Antibody Fv design against a Moraxella transcriptional regulator

Target, a transcriptional regulator from Moraxella (possibly one domain of it): MSQRKAIFDYLMTGQTLDNQKAYKLFNMFCLPQRVSDLRLIYGIPVQSCLINLPNGKRFSSYWLERDYIAKVKAGEIESVWGANLATP

Starting Fv, numbered sequentially along each chain: VH: EVQLVESGGGLVQPGGSLRLSCAASGFTFSEIIMNWVRQAPGKGLEWVANIFVDDDDKYYVDSVRGRFTISRDNAKNSLYLQMNSLRAEDTAVYYCARNFRGKGHPQLRVFGYWGQGTLVTVSS VL: DIQMTQSPSTLSASVGDRVTITCRASQSIYKFLAWYQQKPRKAPKLLIYKASNLQSGVPSRFSGSGSGTEFTLTISSLQPDDFATYYCQQHRGLPLTFGGGTKVEIK

Folding the sequences together gives this model.
Amino acid sequence: MSQRKAIFDYLMTGQTLDNQKAYKLFNMFCLPQRVSDLRLIYGIPVQSCLINLPNGKRFSSYWLERDYIAKVKAGEIESVWGANLATP
Amino acid sequence: EVQLVESGGGLVQPGGSLRLSCAASGFTFSEIIMNWVRQAPGKGLEWVANIFVDDDDKYYVDSVRGRFTISRDNAKNSLYLQMNSLRAEDTAVYYCARNFRGKGHPQLRVFGYWGQGTLVTVSS
Amino acid sequence: DIQMTQSPSTLSASVGDRVTITCRASQSIYKFLAWYQQKPRKAPKLLIYKASNLQSGVPSRFSGSGSGTEFTLTISSLQPDDFATYYCQQHRGLPLTFGGGTKVEIK
């Protein structure tokens, strides 16, 4: 399973993803580049915001909108992997 | 101009192997999901396999799973189909096809561009 | 697997006729259906995707309709260039599957 599919499947659960979660869950070090791939290659509308911590550090948080997830599951939007595609 | 050119077809005995190639040009190959679709002589179309932009995501029709391997080389703009343990029912014209990419449709599982095909004949 | 049943298998028509081809899916494919035209010894040509979206460069006499399990390709006024075999294809899920084809012959 590709890193792009792993991120997509995770985001389809409605949960947010950041660099720490991507490392912990997928041993992934390149989340921003994979999100860029999802947006540009596959046209998946991954949302993001920059979160500022009190210590001055910043990180990006990524998610899919609930409306997008619902439309994919309902068959209104064809995503590249879809919610119900068979595994290899 | 988008072009897909298949090669590697021929006559082979049952149980034999062939490797098909598809040379792609006129688009950013590394960003497009690629497919093989076949058509037995005088018959309809059958999707065979696809491969995502890397080698990690590959899907096959059940009748070829375990015998065929789809692969790609993005540096060479080339798609491949390794066919092992060939059977008479694998006799077909094999087409290279890419997923549709258009305004508002980054990649749909439909085929806007096809090669002209390469014939594989599996016969004793 | 989603099975696609196409009818009729062969159709005879004259230039100027309205031609209708139907395609049925074994389960709902929503609007994820494509239509292709294929001439002898040539690769298929995409006509319509997502049931009703006309591909660029395809004449407006071609139209598609339907959703769920029932779909129709219509040629409003058959032209000599339209003599060909037509295939539907579901693009809802893998494996991708095609209908058996409809050969349109000039009467």

All structures and outcomes here are computed predictions, not measurements, and may not reflect real binding.

1. Heavy-chain P to R at position 106, in CDR-H3, replaces a proline resting against target Y42 and G43. The mutation is predicted to enhance affinity and becomes the baseline. The arginine lies against target I77, while heavy-chain H105 and Q107 gain hydrogen bonds to the backbone of target L40 and I41, respectively. Removing the rigid proline may let the loop settle closer.

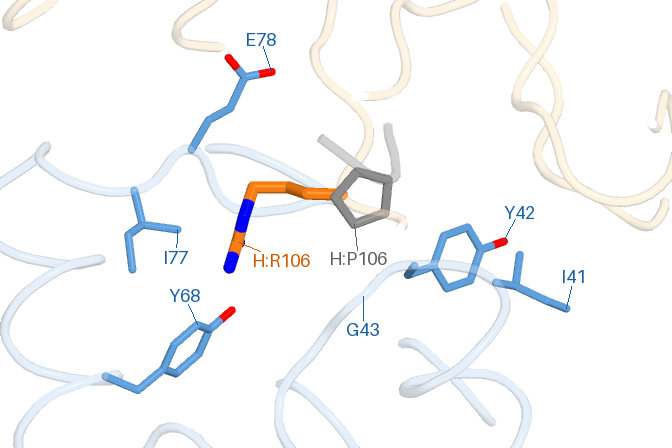
Heavy-chain P to R at position 106 near target Y42, G43 and I77, with the old side chain gray, the new one orange and target residues blue. In every panel, a dashed line is a polar contact in that particular model; the text follows the consensus of the predictions, so the two can differ.

2. Heavy-chain R to F at position 101 replaces a CDR-H3 arginine that hydrogen-bonds to the backbone of target L40 and I41. Versus the baseline, predicted binding is far worse. Phenylalanine finds no lasting contact, and the backbone bonds made by heavy-chain H105 and Q107 also disappear. The ring cannot donate hydrogen bonds, so the loop probably loses an anchor.

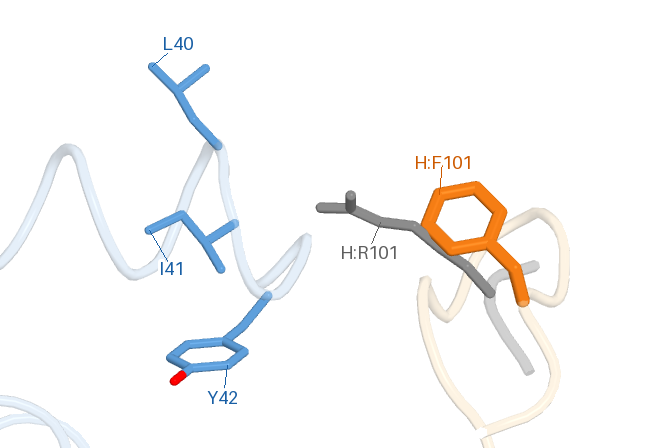
Heavy-chain R to F at position 101, with target L40, I41 and Y42.

3. Heavy-chain G to T at position 104 changes a CDR-H3 glycine that grazes target G43. Following the mutation, predicted binding is reduced. Threonine also only grazes that residue, and light-chain F32 shifts from target G75 to E76. The loop may need a backbone shape that glycine adopts more easily.

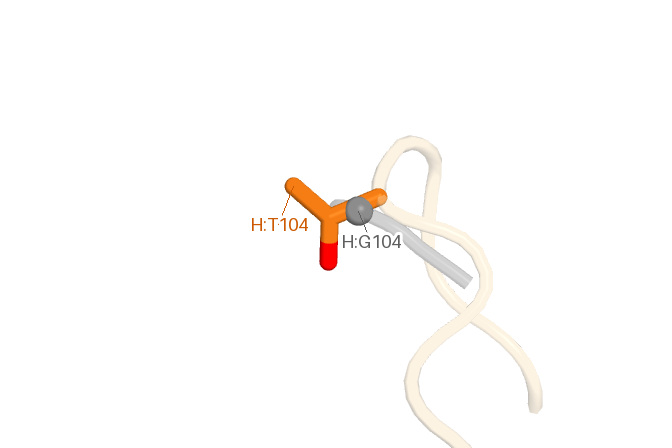
Heavy-chain G to T at position 104, with no target residue near enough to draw.

4. Light-chain L to Y at position 94 replaces a CDR-L3 leucine that skims target A83 through A86. The variant is predicted to engage the target more strongly and becomes the baseline. Tyrosine hydrogen-bonds to the backbone of target V80 and lies against W81 and G82. Heavy-chain R109 trades its bond to target V80 for packing, heavy-chain I33 reaches the same valine, and heavy-chain Y59 bonds to the target G82 backbone. A longer, hydroxyl-tipped ring seems to suit this loop's mix of nonpolar surface and exposed backbone.

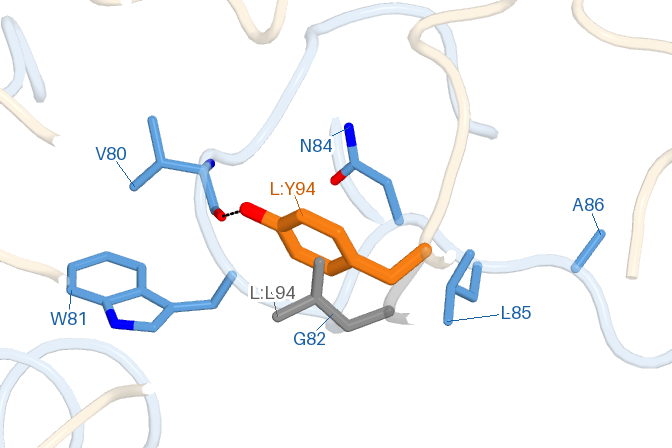
Light-chain L to Y at position 94, with target V80, W81, G82 and N84 through A86.

5. Heavy-chain F to L at position 52 alters a CDR-H2 ring nestled against target Y42, V80 and W81. The mutation is classed as affinity-reducing in the prediction. Leucine touches the same residues, and heavy-chain V53 and D54 even add contacts. The contacts alone do not explain the loss, but a flat ring may fit this aromatic patch better.

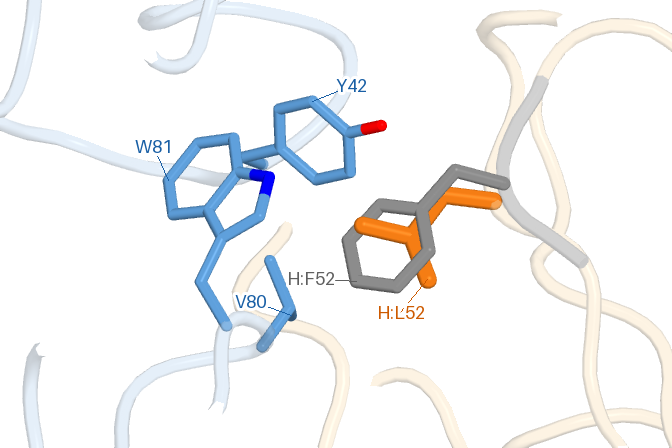
Heavy-chain F to L at position 52, with target Y42, V80 and W81.

6. Heavy-chain G to I at position 104 returns to the glycine beside target G43. Against the baseline, the variant is expected to bind worse. Isoleucine makes no stable contact, and although heavy-chain V53 and D57 gain contacts, others at target E78, V80 and G82 are lost. As with threonine, a branched side chain may strain the loop.

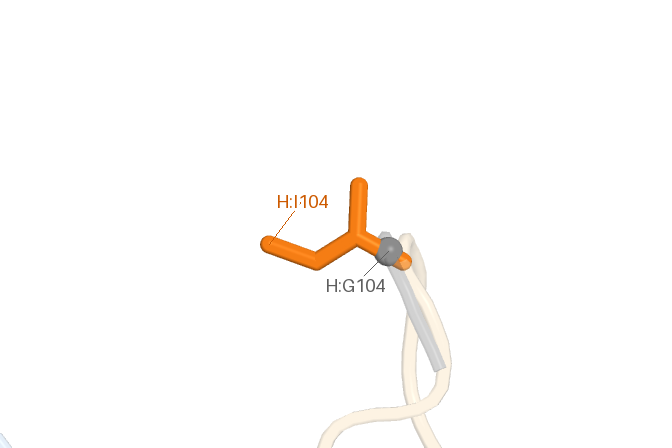
Heavy-chain G to I at position 104, with no target residue in drawing range.

7. Heavy-chain V to W at position 53 enlarges a CDR-H2 residue that sits against target I41. Predicted binding falls sharply after this mutation. Tryptophan touches target R4, D37 and I41, and its backbone bonds to Y42, but heavy-chain I33, Y59 and R109 lose contacts at target V80 and G82. The bulky ring probably pries the binder away from that loop.

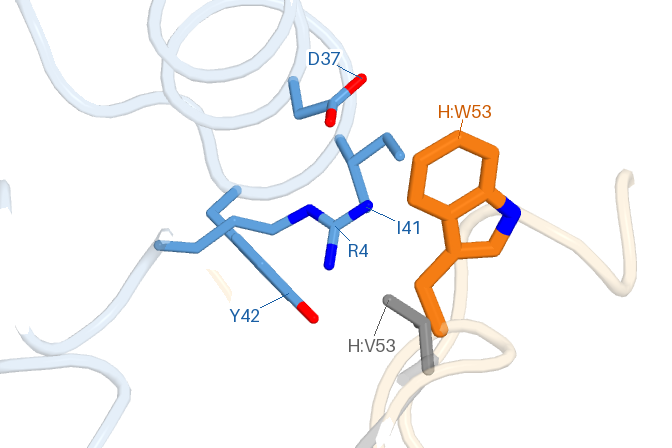
Heavy-chain V to W at position 53, with target R4, D37, I41 and Y42.

8. Light-chain Y to S at position 30 removes a CDR-L1 ring lying over target A74 and G75. The variant is predicted to engage the target about as strongly as the baseline and is not kept. Serine hydrogen-bonds to the target G75 backbone, which may make up for the lost packing.

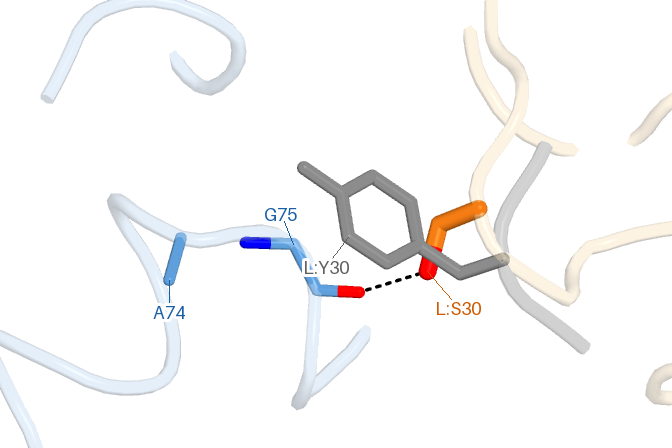
Light-chain Y to S at position 30, with target A74 and G75.

9. Light-chain R to L at position 92 replaces a CDR-L3 arginine touching target L85. The mutation is predicted to be affinity-neutral, so the baseline stands. Leucine only brushes target G82, and contacts shift around target E78, V80 and G82. A positive charge appears unnecessary here.

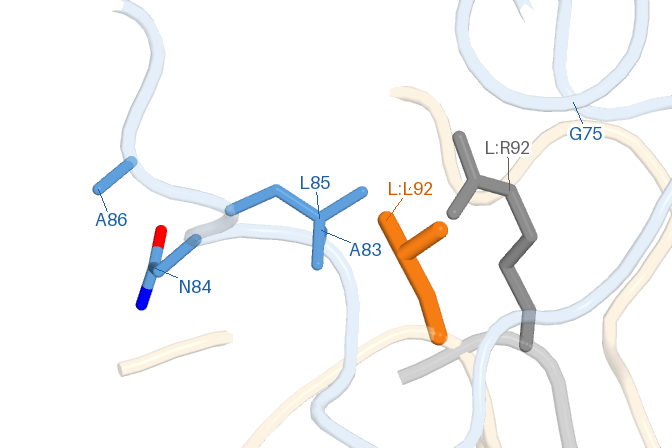
Light-chain R to L at position 92, with target G75 and A83 through A86.

10. Heavy-chain D to E at position 54 lengthens the CDR-H2 acid that forms a salt bridge with target R4. Predicted binding is about equal to that of the baseline, which stays. Glutamate keeps the bridge and adds packing against that arginine, while heavy-chain Y59 loses its bond to target G82. Either acid seems able to reach its flexible partner.

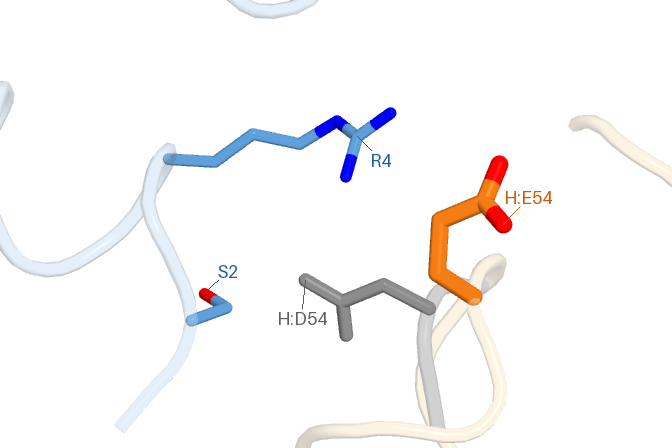
Heavy-chain D to E at position 54, with target S2 and R4.

11. Light-chain R to K at position 92 swaps the arginine beside target L85 for another basic residue. With this mutation, modelled binding is reduced. Lysine holds no lasting contact. Since leucine also gives up target L85 without a penalty, the contacts leave this result unexplained.

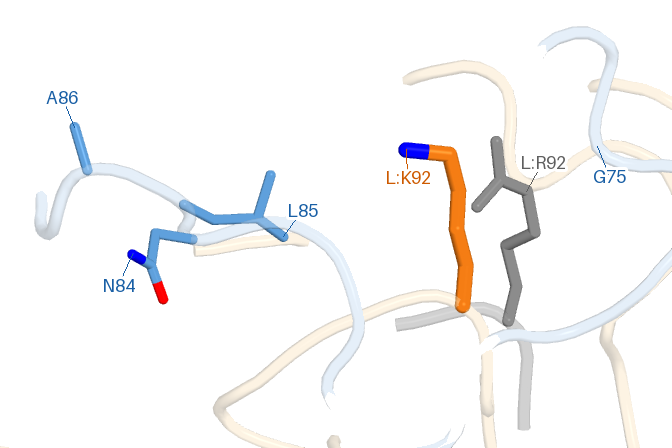
Light-chain R to K at position 92, with target G75 and N84 through A86.

12. Heavy-chain H to Q at position 105 replaces a CDR-H3 histidine that rests against target L40 and bonds to its backbone. The variant is expected to engage the target as strongly as the baseline, which is retained. Glutamine only skims target I41, Y42 and G43, suggesting that the histidine's contacts contribute little.

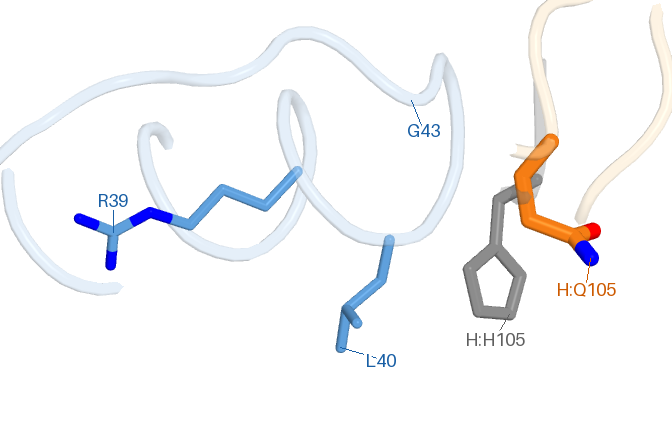
Heavy-chain H to Q at position 105, with target R39, L40 and G43.

13. Light-chain Y to Q at position 30 again replaces the ring over target A74 and G75. The predicted classification is affinity-neutral, and tyrosine stays. Glutamine bonds to the target A74 backbone, while light-chain F32 loses target I77. As with serine, a backbone bond seems a fair exchange for ring packing.

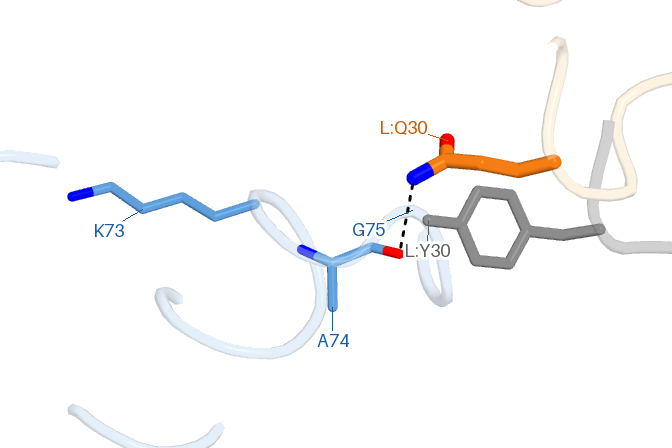
Light-chain Y to Q at position 30, with target K73, A74 and G75.

14. Heavy-chain G to Y at position 104 puts a ring on the glycine near target G43. Compared with the baseline, predicted binding is worse. Tyrosine finds no steady partner, and contacts at target L40, V80 and G82 are lost. Polar, aliphatic and aromatic replacements all fare worse, which points to glycine's backbone freedom or small size.

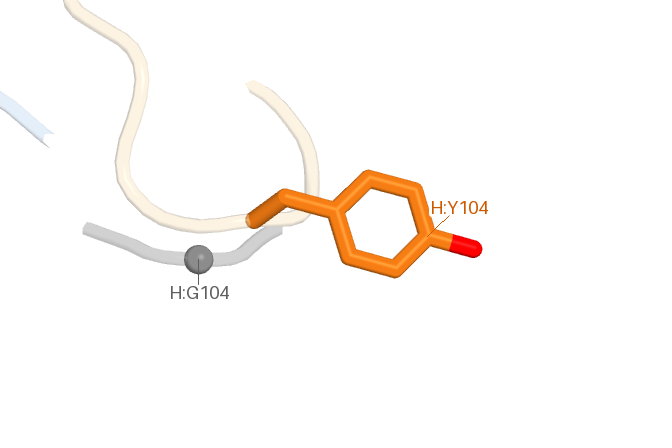
Heavy-chain G to Y at position 104, with no target residue close enough to show.

15. Light-chain F to L at position 32 shrinks a CDR-L1 residue set against target G75, I77 and E78. Predicted binding is essentially unaltered, and the baseline stands. Leucine only grazes target G75 and E78, and heavy-chain Y59 moves its backbone bond from target G82 to W81. This ring's packing appears dispensable.

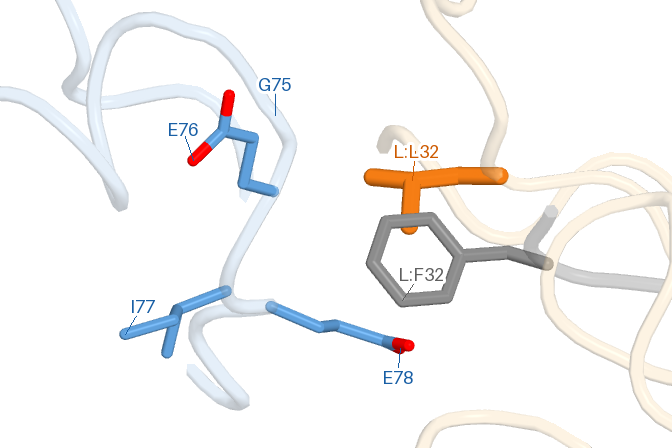
Light-chain F to L at position 32, with target G75 through E78.

16. Heavy-chain R to K at position 109 changes a CDR-H3 arginine that grips target E78 through a salt bridge, packing and its own backbone. It also touches target V80 and bonds to the S79 and W81 backbone. The variant is predicted to engage the target more strongly and becomes the baseline. Lysine keeps the target E78 and S79 interactions but drops the rest. Heavy-chain D54 gains packing against target R4, and heavy-chain Y59 releases target G82. The contacts do not clearly explain the gain, though a smaller charged tip may fit more easily.

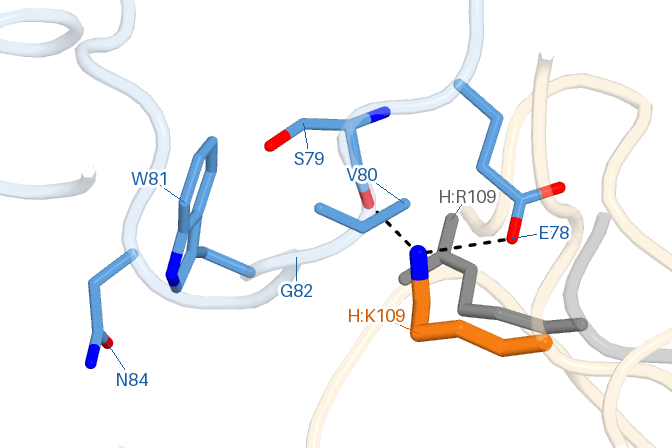
Heavy-chain R to K at position 109, with target E78 through G82 and N84.

17. Heavy-chain I to F at position 33 enlarges a CDR-H1 residue touching target Y42 and V80. The mutation is computed to be affinity-reducing. Phenylalanine keeps both partners and heavy-chain E31 and Y59 gain contacts, but CDR-H2 loses contacts at target S2, R4 and I41. The ring may crowd that neighboring loop.

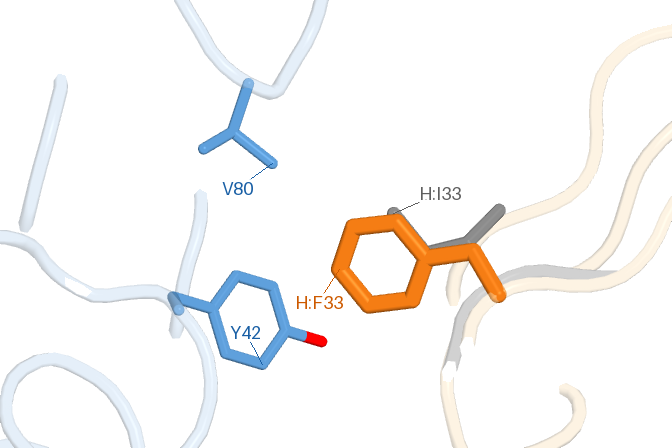
Heavy-chain I to F at position 33, with target Y42 and V80.

18. Heavy-chain F to M at position 52 revisits the ring against target Y42, V80 and W81. Versus the baseline, it is predicted to bind worse. Methionine keeps target V80 and W81 but loses Y42, and new contacts from heavy-chain V53 and Y59 apparently do not compensate. Together with the leucine result, this suggests that hydrophobicity alone cannot replace the ring.

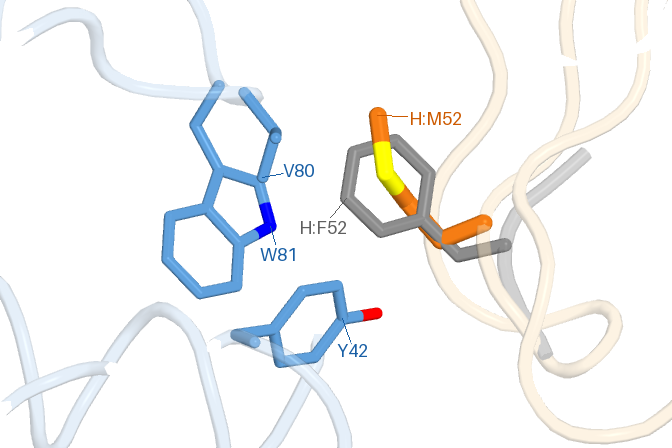
Heavy-chain F to M at position 52, with target Y42, V80 and W81.

The best design comes from trial 16 and carries heavy-chain P to R at position 106, light-chain L to Y at position 94 and heavy-chain R to K at position 109. It is predicted to bind far better than the start, with a confidently modelled interface.

Final design: VH: EVQLVESGGGLVQPGGSLRLSCAASGFTFSEIIMNWVRQAPGKGLEWVANIFVDDDDKYYVDSVRGRFTISRDNAKNSLYLQMNSLRAEDTAVYYCARNFRGKGHRQLKVFGYWGQGTLVTVSS VL: DIQMTQSPSTLSASVGDRVTITCRASQSIYKFLAWYQQKPRKAPKLLIYKASNLQSGVPSRFSGSGSGTEFTLTISSLQPDDFATYYCQQHRGYPLTFGGGTKVEIK

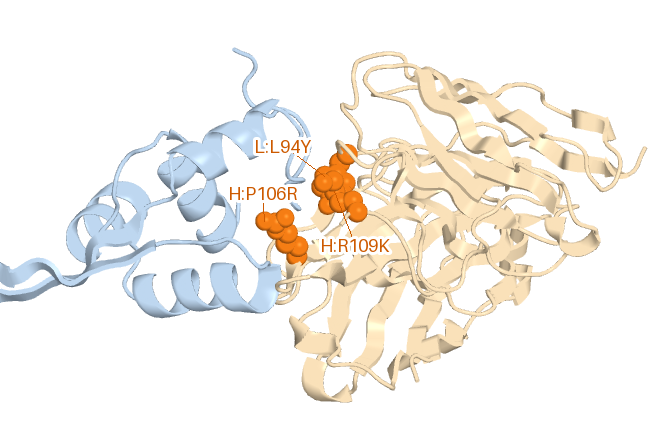
The final complex, with the target pale blue, the binder pale orange and side chains that differ from the start as orange spheres.

The predictions favor a binder that covers target Y42, V80 and W81 with aromatic heavy-chain F52, supported by modestly sized heavy-chain I33 and V53. They favor hydrogen-bond donors facing exposed target backbone: heavy-chain R101 at target L40 and I41, and light-chain Y94 at target V80. Target E78 pairs with a basic residue at heavy-chain 109, preferably lysine, and target R4 with either acid at heavy-chain 54. In CDR-H3, glycine is favored at 104 and arginine over proline at 106.

Light-chain 30 and 32 and heavy-chain 105 tolerate the mutations tried. The predictions argue against large rings at heavy-chain 33 and 53, aliphatic replacements at heavy-chain 52, loss of the donor at heavy-chain 101, any tested side chain at heavy-chain 104, and lysine at light-chain 92.